# Reading a nanobody interface, swap by swap

How can a binder cover a surface where greasy side chains lie among charged groups and backbone that needs hydrogen-bond partners? That is the problem posed by this patch of helices and loops on a histidine phosphatase family protein from Rhodospirillales.

Target sequence: MIPPIPFHFVRHGETDWNKTGRMQGRRDIALNATGEAQAEKLRPHIGGHGFRTIAASPLSRARRTAEILNRDLKLPLHLFDELQEFDVGPYEGSEARDWFLDWRLGQPVAGVESFADFATRIRSAMQQVLALPGPVLVVAHGGVVWALEHLMGLPVETDLANTTLAHFRPTPDTAPRWRIDVLETRA

Starting nanobody: QVQLQESGGGLVQAGGSLRLSCAVSGSISSLSNMDWYRQAPGKQRELVASLLFLGFTDYADSVKGRFTITRDNAKNTVYLQMNSLKPEDTAVYYCHALRYSRRGLGSAEEYWGQGTQVTVSS

Predicted complex (target, then binder):
Amino acid sequence: MIPPIPFHFVRHGETDWNKTGRMQGRRDIALNATGEAQAEKLRPHIGGHGFRTIAASPLSRARRTAEILNRDLKLPLHLFDELQEFDVGPYEGSEARDWFLDWRLGQPVAGVESFADFATRIRSAMQQVLALPGPVLVVAHGGVVWALEHLMGLPVETDLANTTLAHFRPTPDTAPRWRIDVLETRA
Amino acid sequence: QVQLQESGGGLVQAGGSLRLSCAVSGSISSLSNMDWYRQAPGKQRELVASLLFLGFTDYADSVKGRFTITRDNAKNTVYLQMNSLKPEDTAVYYCHALRYSRRGLGSAEEYWGQGTQVTVSS
């Protein structure tokens, strides 16, 4: 399971495929000008959290977001292959999302990385990430939030906006045992 | 309408074993997270074991290696096997479910059993 250690999460900035509603998966689509500006606007607001380490997906949209956020902090930045977005297979570039509900409920979708396999590798990544000196900032993808929600026993329902900061905290004496606070720090 | 009914509690000597059952009445799908909680006298309710609908398990540190949560979908039942019981395991044990629905994205319904007493004598 996810170690009961609080952390913060940022979804990468906008890409052209976000702007047009096209699924990216493991396709390495870069930030667009809006996405770079989003990260720049968030940058002055992340220093107050005492971060000691940044962990990011190696996909350029996430890595570049993390680099912009880290420009003045100059923290160690670690890339984790297993923090990549779920592989959408034949749906790369597609706008068709009617399968997302069933997929998040564990139904297989042909050519798509299963939600169970995706959650398994996110759990493995987070075990390594949360062993780093904290507080840790994680920079990754929208699907990663869904995997985290499942692993935390939460309803799988949060659609985190680009460059939005979220705080994940353990609540060990409640059901569910985790809480997500979405922080409205963007302009 | 889903109801959870615990059974299998009772009095046992330290070092003994019990198996708790949580029978689910009504339609429970494989899309349910199933948990066991316990509450000792004068203490707050705590999570003991969790079994998520994708098969991931978790345990409280105090019971890890001694307790095992399992599910039998054919019998609509969740079990807590409790081995090497200690007096500090004395509590009311509650079955808990978080059930997801195919009708609503992220919609989940919460259910609690009424509890079963476990007493471990030294």

All structures here are predictions, and every binding outcome is computed from them rather than measured. Residues are numbered sequentially along each chain, without an antibody numbering scheme. Swaps are always in the binder, and each design is compared with the parent, the best design so far.

## 1. L52T

The binder's L52, in CDR2, rests against the target's M1, H150 and L151. With threonine there, predicted binding is stronger, and this design becomes the parent.

T52 keeps contact only with H150, but now hydrogen-bonds to it. Pairing the histidine with a hydroxyl probably repays the lost hydrophobic contact.

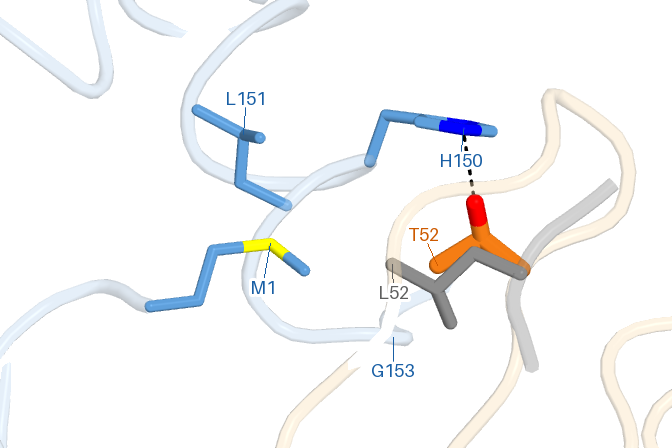
L52T beside the target's M1, H150 and L151, with the old side chain gray, the new one orange and target residues blue. Dashes in these pictures mark polar contacts in a single prediction; the discussion ignores those that don't recur across predictions.

## 2. T57V and L105D

The binder's T57 grazes the target's M1, while its CDR3 residue L105 lies against the target's L101, R104, L105 and V156. The pair is predicted to be neutral, so the parent stays.

V57 has no stable contact, and D105 only brushes the target's L101. The leucine's packing seems dispensable, though the binder's Y100, which regains contact with the target's L105, may compensate.

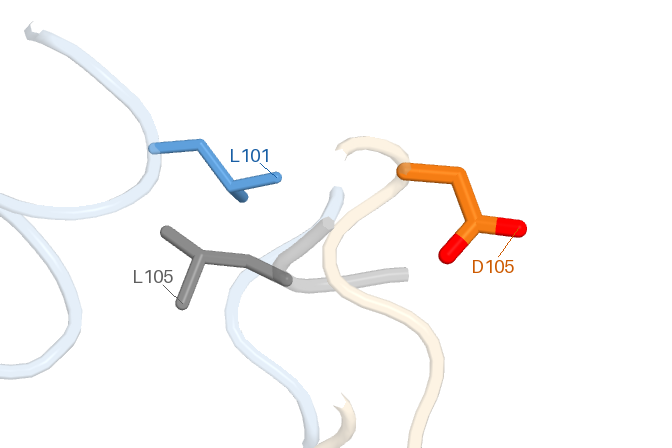
L105D near the target's L101, with the old binder superimposed on the new pose.

## 3. F56P

The binder's F56, in CDR2, sits against the target's helical residues A119, T120, R123, H150 and L151. Proline ranks far lower and is dropped.

No reliable binding pose emerges. Proline removes a broad aromatic surface and constrains the backbone, and either could undo the fit.

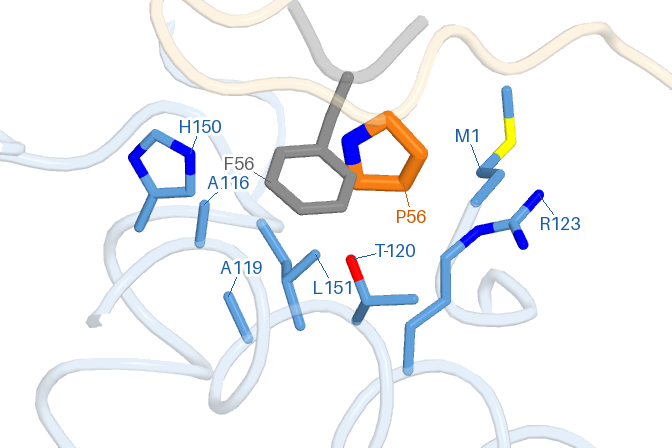
F56P among the target's A119, T120, R123, H150 and L151.

## 4. N33K and L98F

In CDR1, N33 lightly touches the target's H150 and G153; in CDR3, L98 meets the target's P155. Together the swaps are predicted to be very harmful, and neither is kept.

The complex cannot be modelled with confidence. Both replacements are larger, so crowding is plausible, but this design cannot apportion the blame.

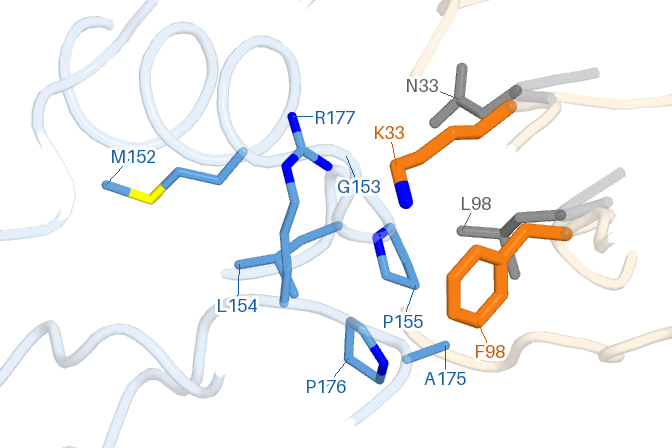
L98F and N33K near the target's G153, P155 and A175, with the variant superimposed on the parent's pose.

## 5. S29L and L105K

The binder's S29 has no persistent target contact, and its L105 still leans on the target's L101, R104, L105 and V156. This combination is predicted to be beneficial and becomes the parent.

L29 makes no lasting contact either, and K105 just reaches the target's E157. Elsewhere, hydrogen bonds to the target's backbone appear: from N33 to G153, from Y37 to A175, and from the backbone of L47 to D173. The binder's Y100 loses its bond to the L154 backbone. Better overall seating may explain the gain, but neither swap can be credited alone.

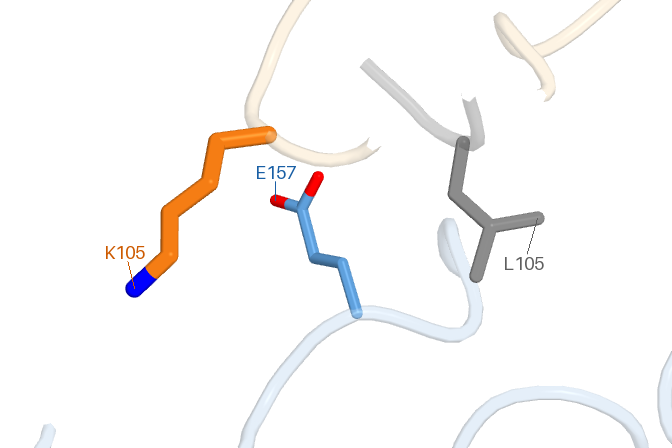
L105K near the target's E157, with the old binder superimposed on the new pose.

## 6. F56I and R102S

The binder's F56 covers the helical patch around the target's R123, while its R102 forms a salt bridge with the target's D102 and touches the target's L105. Predicted binding is much weaker, so the parent stands.

I56 retains only the target's L151, and S102 scarcely reaches its L105. The binder shifts, gaining polar contacts with the target's M1 and R123 but losing the backbone bonds from design 5. Those gains apparently cannot replace what is lost.

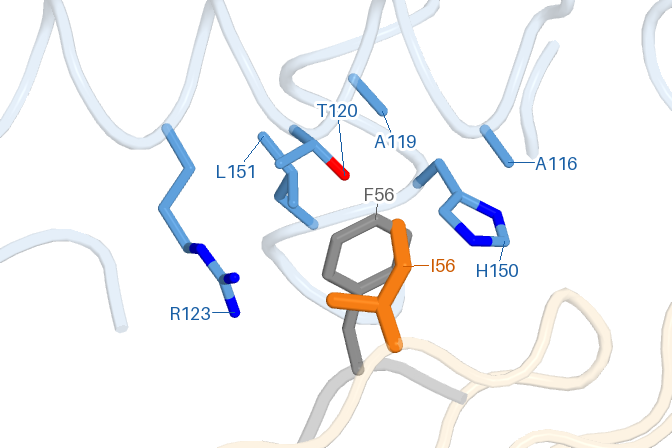
F56I beside the target's A119, R123, H150 and L151.

## 7. L54N

The binder's L54, in CDR2, nestles against the target's F115 and H150. Asparagine is predicted to be strongly deleterious and is not retained.

The model finds no dependable pose. Asparagine is close to leucine in size, so the likely problem is a polar amide where the target offers ring surfaces.

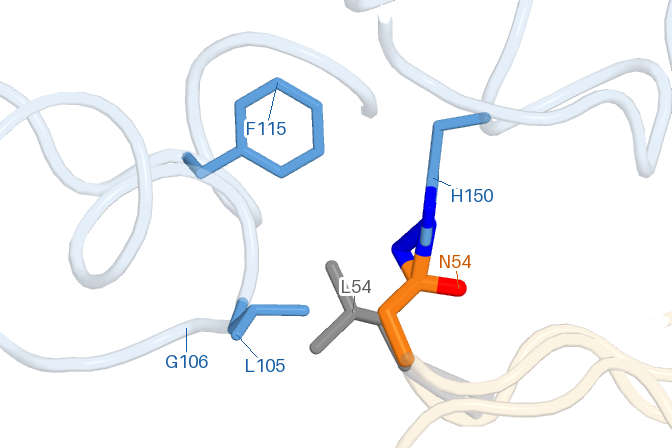
L54N next to the target's F115 and H150.

## 8. G104T

The binder's G104, in CDR3, makes glancing contact with the target's E157. The threonine design ranks lower, leaving the parent in place.

T104 finds no stable partner. The pose moves, restoring Y100's bond to the target's L154 backbone but breaking the bonds from design 5. Glycine may permit a loop shape that a branched residue resists.

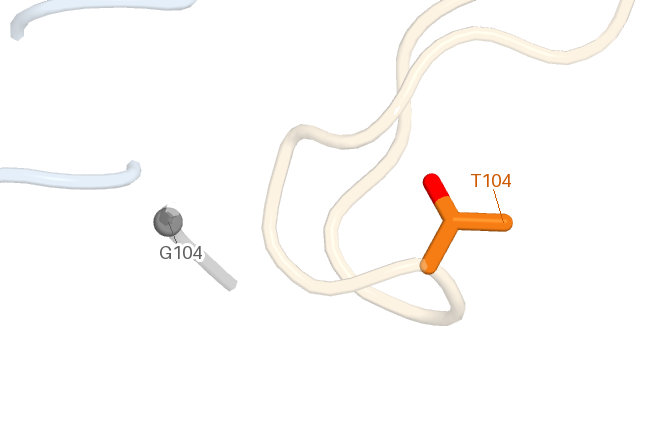
G104T, with the old binder superimposed on the new pose and no target residue close enough to draw.

## 9. L54F

Here the binder's leucine against the target's F115 and H150 becomes an aromatic residue. The swap is predicted to be very harmful and is discarded.

F54 actually touches more of the target, adding R104, G106 and A116. However, the binder is displaced and loses the bonds from design 5. Together with L54N, this suggests that the position needs both nonpolar character and the appropriate size.

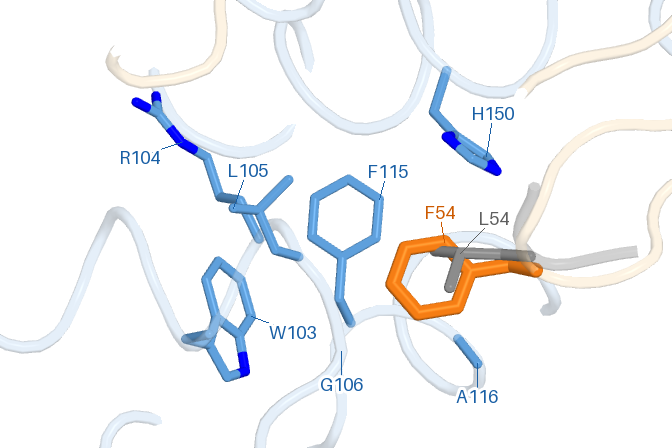
L54F among the target's R104, G106, F115, A116 and H150.

## 10. F53M and L54I

The binder's F53 contacts the target's L105 and H150, and its neighbor L54 contacts F115 and H150. The double swap ranks far below the parent, which is retained.

M53 loses H150, I54 trades F115 for A116, and a shifted pose again breaks the bonds from design 5. Both replacements are hydrophobic, so shape probably matters, though their separate effects are unknown.

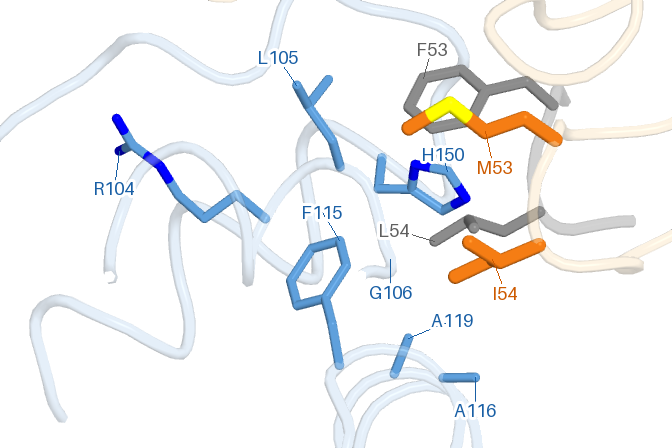
L54I and F53M near the target's L105, F115, A116 and H150.

## 11. R102Y and S107G

The binder's R102 pairs with the target's D102 and touches its L105; the binder's S107 has no regular partner. Predicted binding is stronger, and both swaps pass into the new parent.

Y102 spreads across the target's L105, P155 and V156, while the binder's R103 takes over the salt bridge to D102. The design thus appears to gain nonpolar packing without giving up the charge pair. G107 makes no consistent contact, but could contribute through loop flexibility.

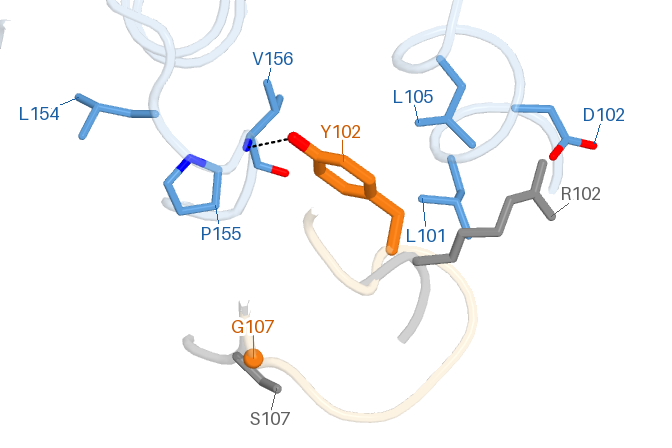
R102Y and S107G, shown with the target's D102, L105, P155 and V156.

## 12. Y100L and R103Y

The binder's Y100 now hydrogen-bonds to the target's G153 backbone and lies along L154 and P155. The binder's R103 touches the target's L101 and pairs with D102. Replacing both is predicted to be highly deleterious, and the parent is unchanged.

In a shifted pose, L100 keeps only P155 and Y103 only L101. The hydrogen bond and salt bridge both disappear, and either loss could be costly.

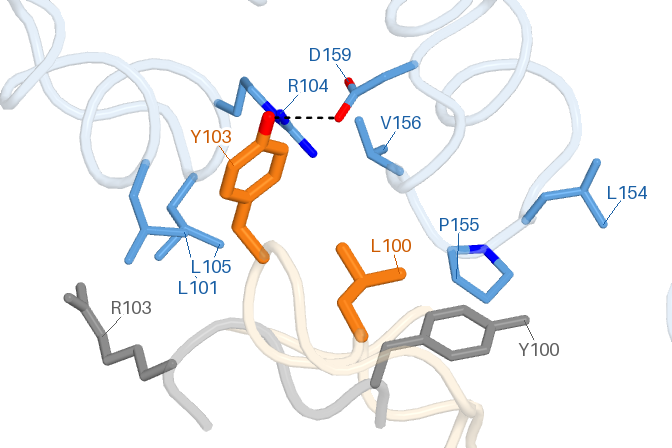
Y100L and R103Y near the target's L101, L154 and P155.

## 13. N33T and Y100W

The binder's N33 and Y100 both hydrogen-bond to the target's G153 backbone, with Y100 also covering L154 and P155. This design ranks much lower and is set aside.

T33 preserves its bond. W100 does not, and contacts the target's L105, P155 and V156 as the binder moves. Tryptophan's larger ring may be a poor substitute for a well-placed hydroxyl, although T33 could share the blame.

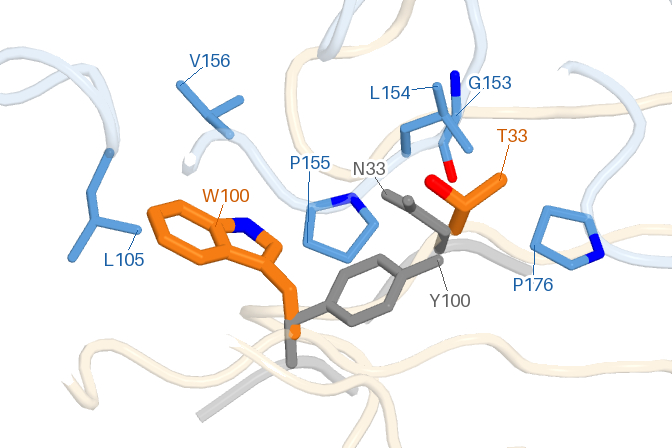
Y100W and N33T beside the target's L105, G153, P155 and V156.

## 14. F56Y and Y100R

The binder's F56 occupies the patch between the target's A119 and L151, and its Y100 holds the G153–P155 loop. With both changed, predicted binding is far weaker, so neither swap stays.

No trustworthy pose is available to inspect. The added hydroxyl at 56 may not fit, or the flexible, charged arginine may fail to replace the ring at 100.

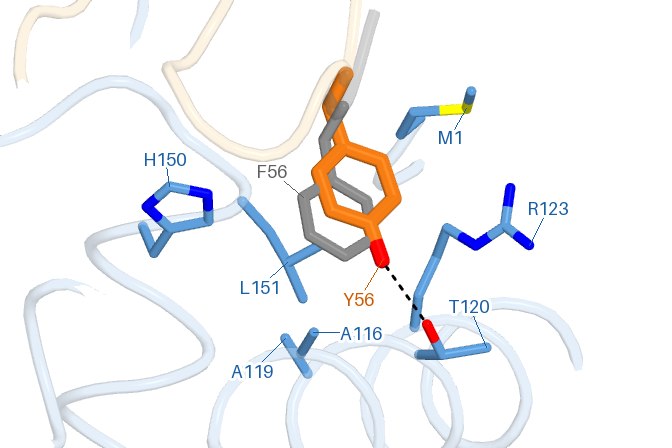
F56Y amid the target's A119, T120, R123, H150 and L151.

## 15. S50D and Y100N

The binder's S50 skims the target's R177, while its Y100 binds the G153 backbone and covers L154 and P155. The pair is predicted to be very harmful, and the parent remains.

D50 gains a salt bridge with R177, but N100 only grazes P155 and V156, and the binder's R103 loses its bridge to the target's D102. Asparagine is probably too short to do tyrosine's job; the aspartate's own value is unresolved.

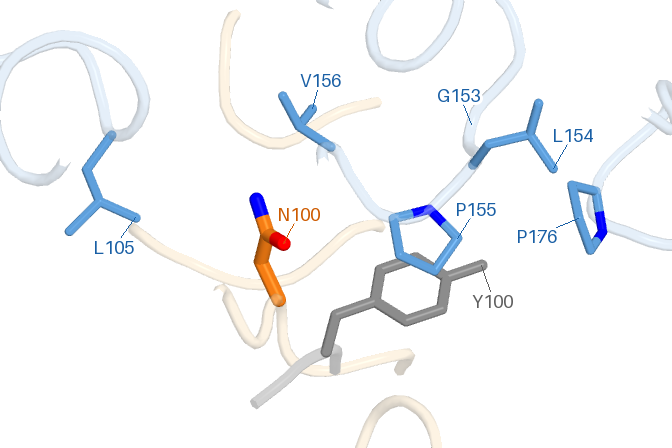
Y100N near the target's G153, L154, P155 and V156.

## 16. L98F

In this parent, the binder's L98 rests on the target's A175. Phenylalanine alone ranks far lower and is not adopted.

F98 has no enduring target contact. The binder's N33 also loses its bond to G153, and Y102 lets go of V156. The bulkier ring probably disturbs its neighbors, which could also help explain design 4.

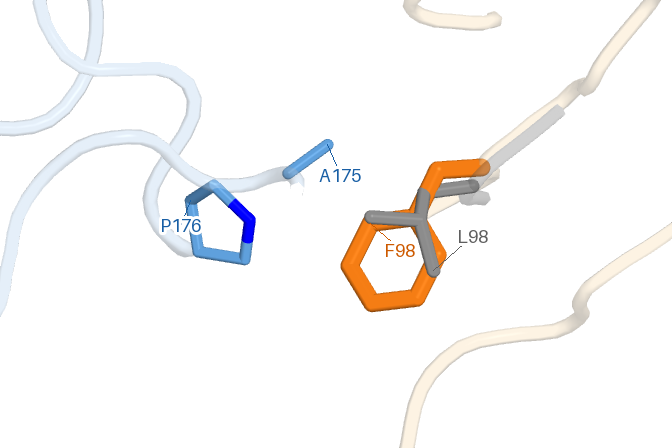
L98F beside the target's A175 and P176.

## 17. F56W and Y102S

The binder's F56 contacts the target's A119, T120, R123, H150 and L151, and its Y102 spans the target's L105, P155 and V156. These swaps are predicted to be severely deleterious and are dropped.

The binder has no convincing pose. Tryptophan may overfill one patch while serine leaves the other uncovered, but the effects cannot be separated.

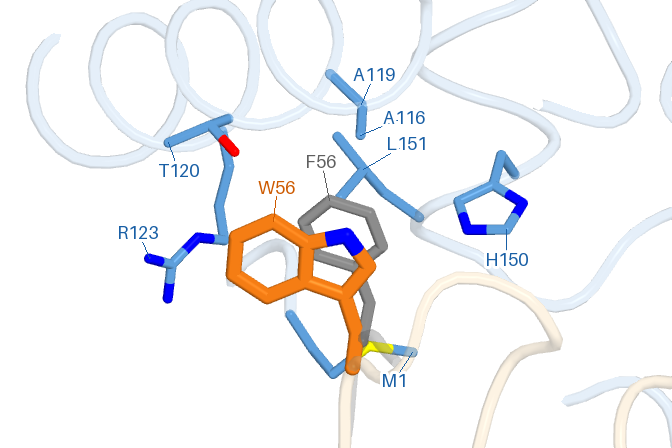
F56W near the target's A119, T120, R123, H150 and L151.

## What this target wants

The best design overall is design 11, carrying S29L, L52T, R102Y, L105K and S107G. It ranks far higher than the starting nanobody, and its interface is predicted with confidence.

Final sequence: QVQLQESGGGLVQAGGSLRLSCAVSGSILSLSNMDWYRQAPGKQRELVASLTFLGFTDYADSVKGRFTITRDNAKNTVYLQMNSLKPEDTAVYYCHALRYSYRGKGGAEEYWGQGTQVTVSS

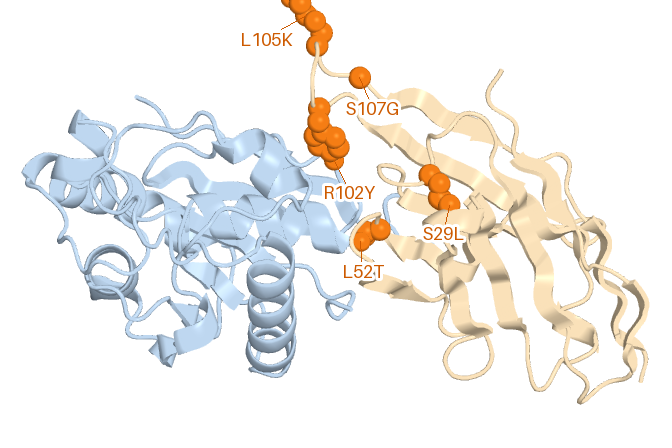
The whole final complex, with the target pale blue, the binder pale orange and side chains that differ from the start as orange spheres.

Against the target's helices, the predictions favor a closely fitted CDR2: a small hydrogen-bonding threonine at 52 for H150, leucine at 54 against F115, and phenylalanines at 53 and 56 around H150.

In CDR3, they favor leucine at 98, tyrosine at 100 to bond to the target's G153 backbone, an aromatic ring at 102 over P155 and V156, and arginine at 103 opposite D102. The evidence for 53, 100, 102 and 103 comes only from paired swaps. The binder's N33 also bonds to G153, while framework residues Y37 and L47 hold the target's loop around A175. Binder position 105 appears tolerant of charge.

The predictions argue against extra bulk at 54 or 98, a polar amide at 54, proline at 56 and threonine in place of the binder's G104. They also disfavor designs that gain local contacts while pulling the binder off its hydrogen bonds to the target's backbone.